Client: My target is a Fido domain-containing protein: MSRPVEYLDLDDVLSLARSLLGDPPPIRDVGLLGSAVARPQTSVFGEDAYPDVHSKAAALLQSIVNNHPLVDGNKRLGWLATAVFLELNGVRASSATNDEVFDFVIWVTSSNPELDAIVHRLRLIVGSEVES

My starting design is a 94-residue minibinder: LEEDFEELFELLDKGDVEGAEKKMDEIEEKIKKDPKASKKSKRMIKVFKAVFNIIKTKGNVKKSLKSLKEIFENLYEIYKRDNDDDDDDFDLDD

In silico complex, binder last:
């Protein structure tokens, strides 16, 4: 029986952006940021579009890094938000090495892989949910 | 400053969230006033405090204790470097 997923809201992500990139953060399109933040909760025909924590995290990352809600810092914010989301939901994002994270985020943006591929690689670098 | 980080970790181990927050504020003030502290270290303490606040309000500090300790250990390593701030895992090209 899984626990309810904890989601970041726009205020959470704005707080991360201010701390990471300065105040005011270099937002290009706050609507795109809001959409990225909301994507993990997407329902399609009454079913969760992203049914597990890793697929939700991948969707969040992909939306921030590829839709460019910021003028600058999309890769940095994308991973930071994703890492915090994973931690809230029992996945220890800090288990990924700095090199693994860098290569992963660059690959997501440069190769534009399918979401399933992003999810698969994410599981390899951060691992599975931590048991309660 | 090293002693401050050790105290922070002890407070986190005890589950003293309010004490840990106060210690983080003290660490931030010392880093801000240190002319040798890099721009990166001054930025990263802000980031780690923002992360901590989200985990405190929506998550569970005790369950994230290992990750939080690793984050603050990394901050201390960043701080120890002389004004060289070129170790930047989040310096991705946007």
């Amino acid at each position: 029986m899984s626990r309810p997923v904890e989601y970041l809201d726009l205020d959470d992500v704005l707080s991360l952006a201010r701390s990471l990139l300065g105040d005011p953060p270099p937002i290009r399109d706050v609507g795109l940021l809001g959409s990225a933040v909301a994507r993990p909760q997407t329902s399609v025909f009454g079913e969760d579009a992203y049914p597990d924590v890793h697929s939700k995290a991948a969707a969040l990352l992909q939306s921030i890094v590829n839709n460019h809600p910021l003028v600058d810092g999309n890769k940095r914010l994308g991973w930071l938000a994703t890492a915090v989301f994973l931690e809230l939901n029992g996945v220890r994002a800090s288990s990924a090495t700095n090199d693994e994270v860098f290569d992963f985020v660059i690959w997501v943006t440069s190769s534009n892989p399918e979401l399933d591929a992003i999810v698969h690689r994410l599981r390899l670098i951060v691992g599975s949910e931590v048991e309660s | 400053l090293e002693e401050d980080f050790e105290e922070l970790f002890e407070l986190l181990d005890k589950g003293d969230v309010e004490g840990a927050e106060k210690k983080m504020d003290e660490i931030e003030e010392k880093i801000k006033k240190d002319p040798k502290a890099s721009k990166k270290s001054k930025r990263m303490i802000k980031v780690f405090k923002a992360v901590f606040n989200i985990i405190k309000t929506k998550g569970n500090v005790k369950k994230s204790l290992k990750s939080l300790k690793e984050i603050f250990e990394n901050l201390y390593e960043i701080y120890k470097r002389d004004n060289d701030d070129d170790d930047d895992d989040f310096d991705l090209d946007d």

How does it sit?

Consultant: All structures and binding effects here are computed, not measured. On binder helix 3, Val47, Val51 and Ile54 cover the target's hydrophobic Leu16, Leu20, Leu80, Val84 and Leu88, while Lys58 pairs with target Asp9 and Asp12. On helix 4, Ser64 and Ser67 hydrogen-bond to target Glu87.

Client: What if the binder changes lysine 46 to tyrosine, valine 47 to asparagine and serine 64 to lysine?

Consultant: That design scores far below the start. Tyr46 still touches target Ser19, but polar Asn47 leaves target Leu20 and Leu80, and Lys64 loses the Glu87 hydrogen bond. Either loss could matter.

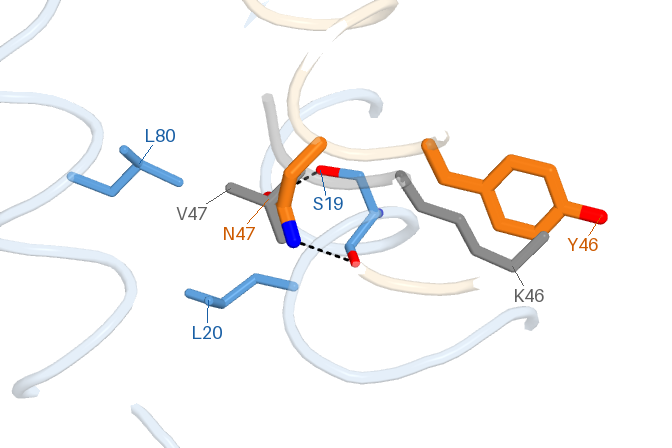
Valine 47 to asparagine and lysine 46 to tyrosine, old side chains gray and new orange, with target Ser19, Leu20 and Leu80 in blue. Throughout, dashed lines are the polar contacts of just the one model drawn; the text follows the consensus of the predictions, so the two can differ.

Client: Serine 64 to leucine with glutamate 77 to tyrosine?

Consultant: Predicted binding is weaker. Tyr77 reaches target Asn98 and Asp99, but Leu64 cannot hydrogen-bond to target Glu87, and the binder shifts.

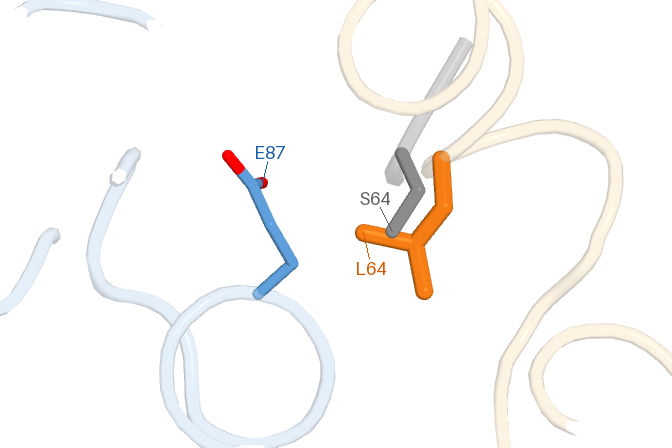
Serine 64 to leucine beside target Glu87.

Client: Arginine 43 to lysine, serine 67 to threonine and aspartate 93 to leucine?

Consultant: Together they are predicted to be neutral. Thr67 keeps a hydroxyl bonded to target Glu87, and Leu93 makes no lasting contact. Lys43 loses the bond to target Ser19 and approaches positively charged Arg76.

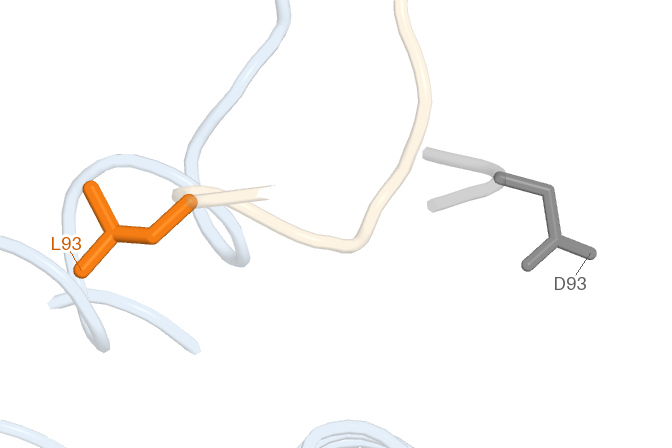
Aspartate 93 to leucine, the old binder overlaid on the new pose, with no target residue nearby.

Client: Arginine 43 to leucine with alanine 50 to histidine?

Consultant: This is predicted to diminish binding. His50 hydrogen-bonds to target Ser19, while Leu43 gives up arginine's bond to that residue's backbone. The binder shifts, but the contacts leave the cause unclear.

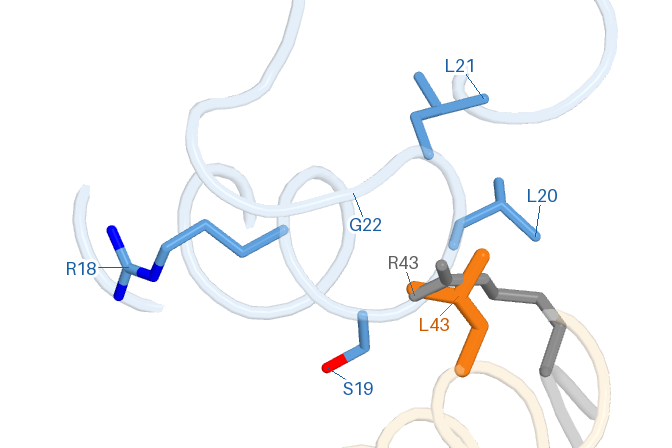
Arginine 43 to leucine near target Ser19, Leu20 and Leu21.

Client: Lysine 58 to histidine and leucine 92 to glutamine?

Consultant: Predicted binding is much weaker. His58 loses the salt bridges to target Asp9 and Asp12, and Gln92 leaves target Phe102 and Val105. Charge pairing and hydrophobic contact disappear together.

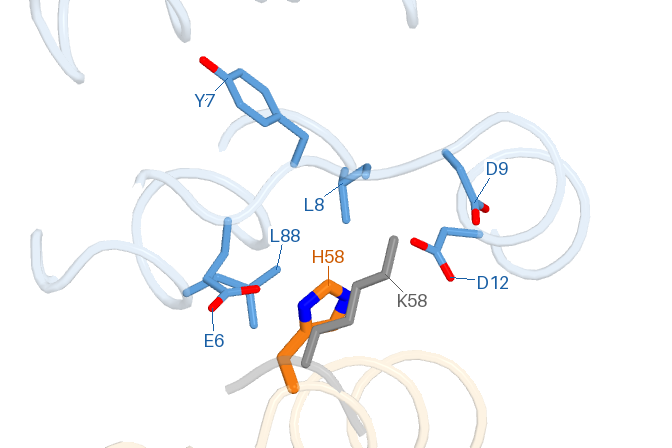
Lysine 58 to histidine near target Asp9, Asp12 and Leu88.

Client: Asparagine 74 to glutamine with glutamate 77 to tyrosine?

Consultant: This scores above the start and becomes the running best. Neither old residue held the target. In a shifted pose, the longer Gln74 hydrogen-bonds to target Trp79 and the backbones of Ala93 and Ala96, while Tyr77 rests against target Phe102 and bonds to Asp99. Tyr77 also appeared in a lower-scoring design, which suggests Gln74 matters more.

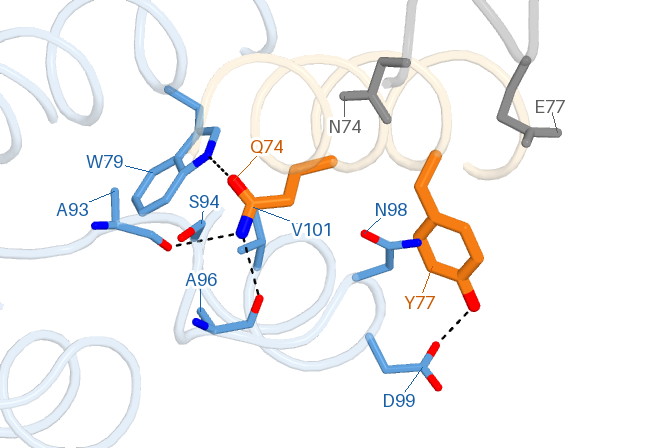
Asparagine 74 to glutamine and glutamate 77 to tyrosine near target Trp79, Ala93, Ala96 and Asp99, with the old binder overlaid.

Client: Isoleucine 55 to proline and glutamine 74 to glutamate?

Consultant: They are predicted to be strongly deleterious. The binder sits differently: position 55 leaves target Leu88, and Glu74 abandons glutamine's partners for target Arg18. Proline may distort helix 3, and glutamate cannot donate glutamine's hydrogen bonds.

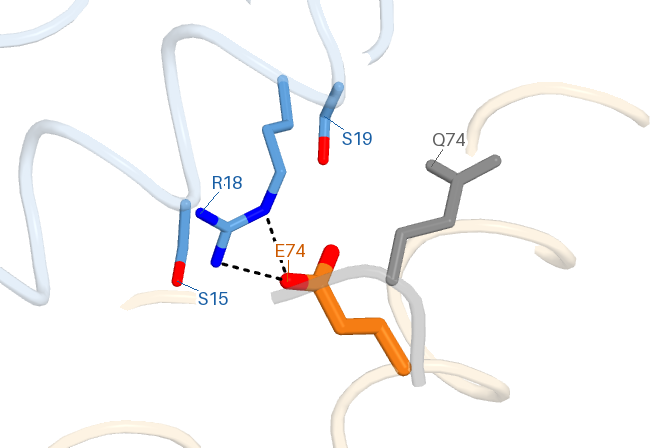
Glutamine 74 to glutamate near target Ser15, Arg18 and Ser19, with the old binder overlaid.

Client: Glutamine 74 to alanine with aspartate 82 to glutamate?

Consultant: That scores far below the running best. Ala74 loses the whole network around target Trp79, and Glu82 loses the salt bridge to target Lys75, so both may contribute.

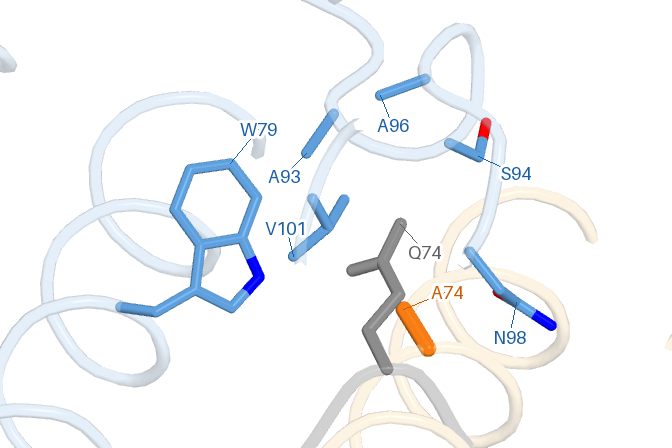
Glutamine 74 to alanine near target Trp79, Ala93 and Ala96.

Client: Isoleucine 55 to phenylalanine, glutamate 70 to glutamine and aspartate 84 to glutamate?

Consultant: These are predicted to boost binding, and all carry forward. Where isoleucine touched target Leu88, the larger Phe55 also covers Val84 and Glu87. Gln70 adds a hydrogen bond to target Asn98. Binder Glu84 stays off the interface, so probably contributes least.

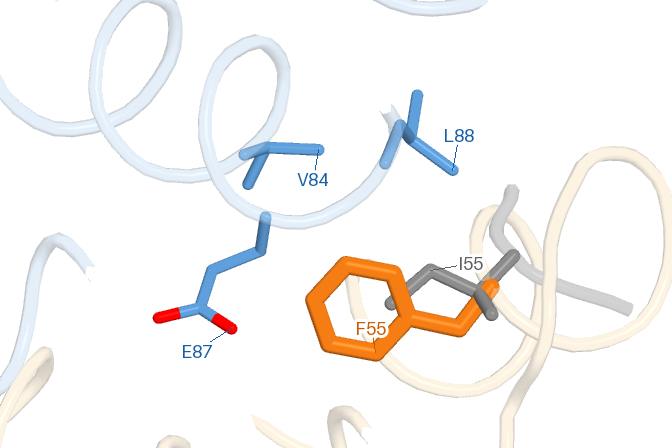
Isoleucine 55 to phenylalanine beside target Val84, Glu87 and Leu88.

Client: Valine 51 to methionine and tyrosine 79 to histidine?

Consultant: Predicted binding is stronger, making this the running best. Met51 keeps target Val84 and extends to Leu80, plausibly filling the hydrophobic patch better. His79 only grazes target Arg76, which tyrosine leaned against.

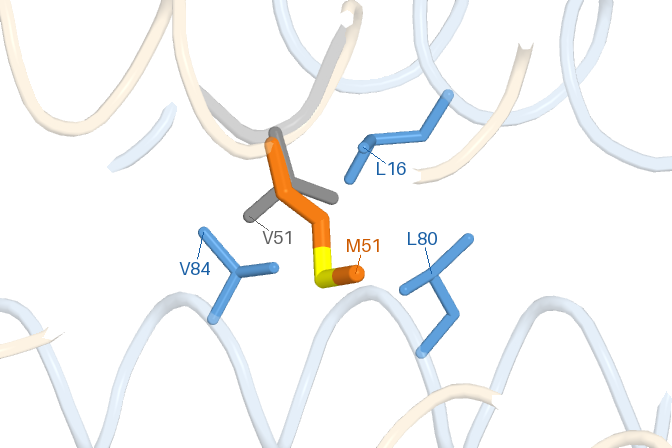
Valine 51 to methionine near target Leu16, Leu80 and Val84.

Client: Lysine 58 to leucine with leucine 75 to glutamate?

Consultant: The pair is predicted to weaken binding sharply. Leu58 forfeits the bonds to target Tyr7, Asp9 and Asp12. Glu75 loses target Trp79 and puts a charge against hydrophobic Leu80, probably another cost.

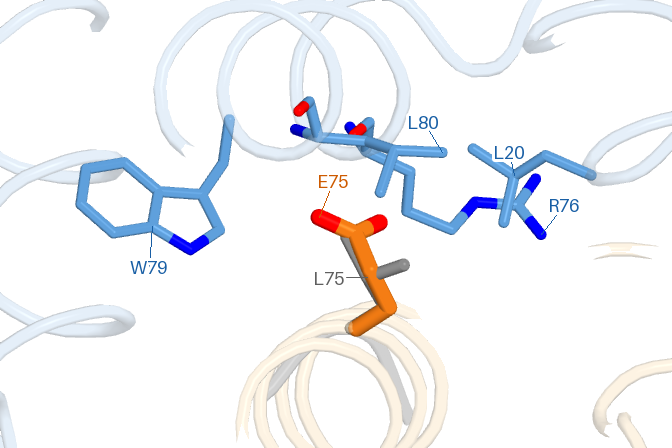
Leucine 75 to glutamate near target Arg76, Trp79 and Leu80.

Client: Alanine 50 to glutamate and serine 64 to leucine?

Consultant: This scores level with the running best, which stands. Glu50 lies closer against target Ser15, Leu16 and Ser19, and Leu64 trades its hydrogen bond for packing against target Glu87 and Leu88.

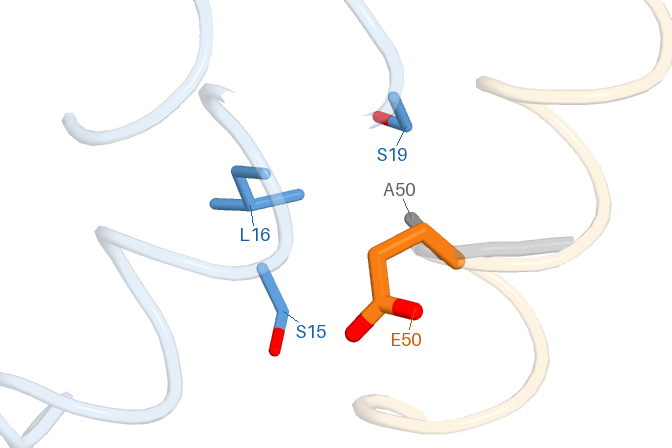
Alanine 50 to glutamate beside target Ser15, Leu16 and Ser19.

Client: Serine 64 to leucine with aspartate 85 to glycine?

Consultant: Predicted binding is about unchanged. Leu64 makes the same trade, and loop position 85 stays clear of the target. Serine's hydrogen bond looks replaceable in this design.

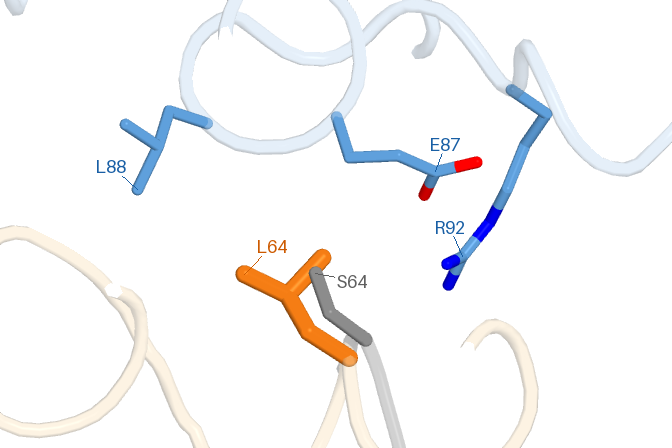
Serine 64 to leucine near target Glu87, Leu88 and Arg92.

Client: Glutamine 74 to leucine and arginine 81 to phenylalanine?

Consultant: That scores far below the running best. Leu74 still touches target Trp79 and Val101 but without hydrogen bonds. Phe81 gains hydrophobic contacts while losing the salt bridge to target Asp99. Packing apparently cannot replace these polar bonds.

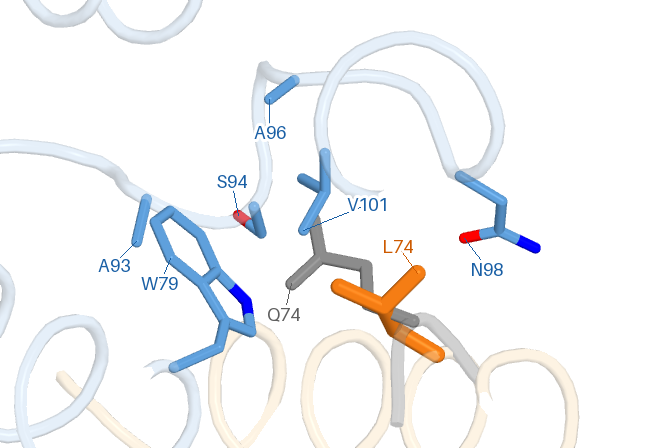
Glutamine 74 to leucine near target Trp79, Asn98 and Val101.

Client: Glycine 59 to alanine, glutamine 70 to asparagine and isoleucine 71 to valine?

Consultant: They are predicted to be deleterious. The shorter Asn70 misses target Asn98, and Val71 loses target Glu87. Ala59 makes no lasting contact, while its neighbor Lys58 loses its salt bridges. Any of these could contribute.

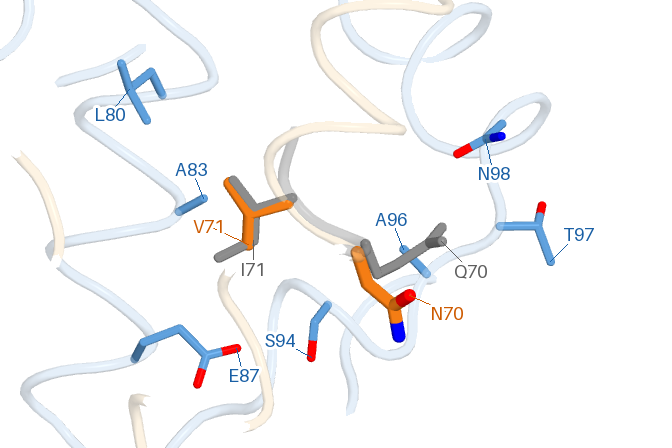
Isoleucine 71 to valine and glutamine 70 to asparagine near target Ala83, Glu87, Ser94 and Asn98.

Client: Lysine 40 to phenylalanine, alanine 50 to glutamate and threonine 57 to arginine?

Consultant: The set is predicted to be neutral. Position 40 stays off the target, Glu50 bonds to target Ser15, and Arg57 pairs with target Asp12. The contacts don't explain why these additions bring no gain.

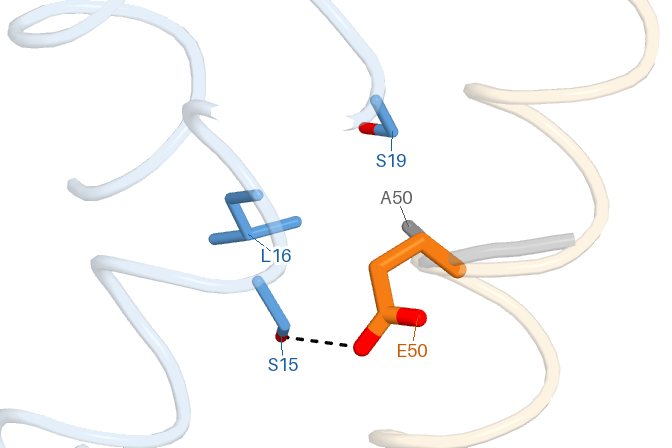
Alanine 50 to glutamate near target Ser15, Leu16 and Ser19.

Client: Arginine 43 to alanine with aspartate 93 to glutamate?

Consultant: Predicted binding holds steady. Position 93 remains off the interface, and Ala43 loses the backbone bonds to target Ser19 and Leu20, suggesting they are dispensable.

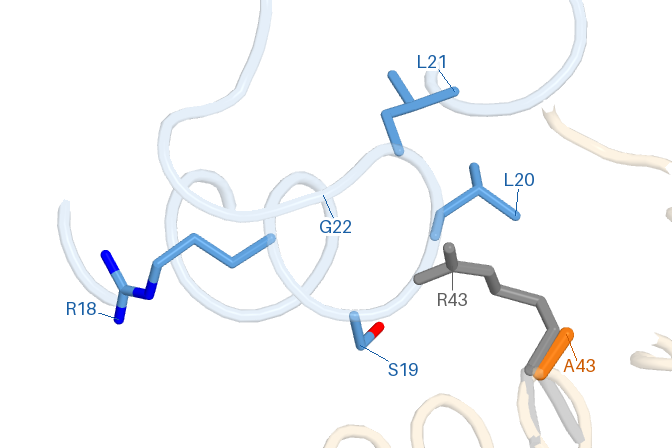
Arginine 43 to alanine near target Ser19 and Leu20.

Client: Leucine 75 to glutamine and aspartate 93 to glycine?

Consultant: This scores about even with the running best. Gln75 exchanges target Arg76, Trp79 and Leu80 for Leu20, while Gly93 stays unengaged. An uncharged polar residue seems tolerable at binder position 75.

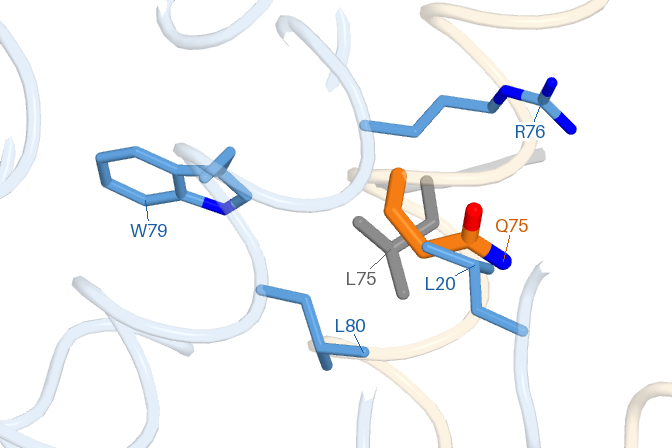
Leucine 75 to glutamine near target Leu20, Arg76, Trp79 and Leu80.

Client: Which design is best overall?

Consultant: The one carrying Met51, Phe55, Gln70, Gln74, Tyr77, His79 and Glu84. It scores far above the start, with a confidently predicted interface: LEEDFEELFELLDKGDVEGAEKKMDEIEEKIKKDPKASKKSKRMIKVFKAMFNIFKTKGNVKKSLKSLKQIFEQLYYIHKRDNEDDDDDFDLDD

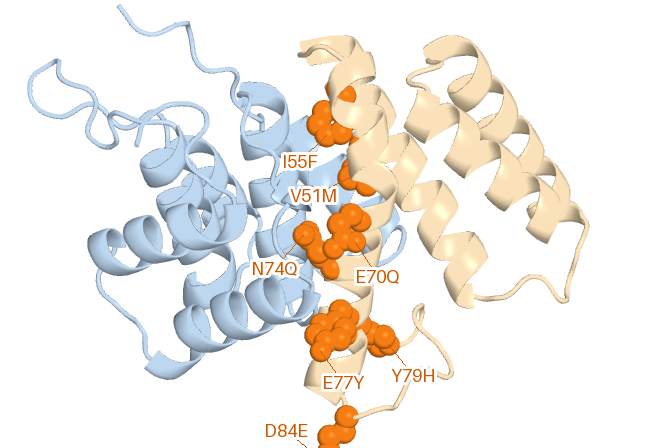
The final complex, target pale blue and binder pale orange, with side chains that differ from the start as orange spheres.

Client: What does this target want from a binder?

Consultant: Edits came in groups, so individual roles are inferred. On helix 3, the predictions favor hydrophobic side chains at 47, 51, 54 and 55, especially the larger Met51 and Phe55 over target Leu80, Val84 and Leu88. They also favor a positive Lys58 beside target Asp9 and Asp12.

On helix 4, they most consistently favor Gln74, a neutral amide that reaches target Trp79 and nearby backbone. Around it, Gln70 bonds to target Asn98, Tyr77 and Arg81 to target Asp99, and Asp82 to target Lys75.

Binder positions 43, 50, 64 and 93 tolerate some edits without predicted gain. The predictions disfavor designs that replace Gln74 or Lys58, or that include a polar residue at 47, proline at 55 or a negative charge at 75.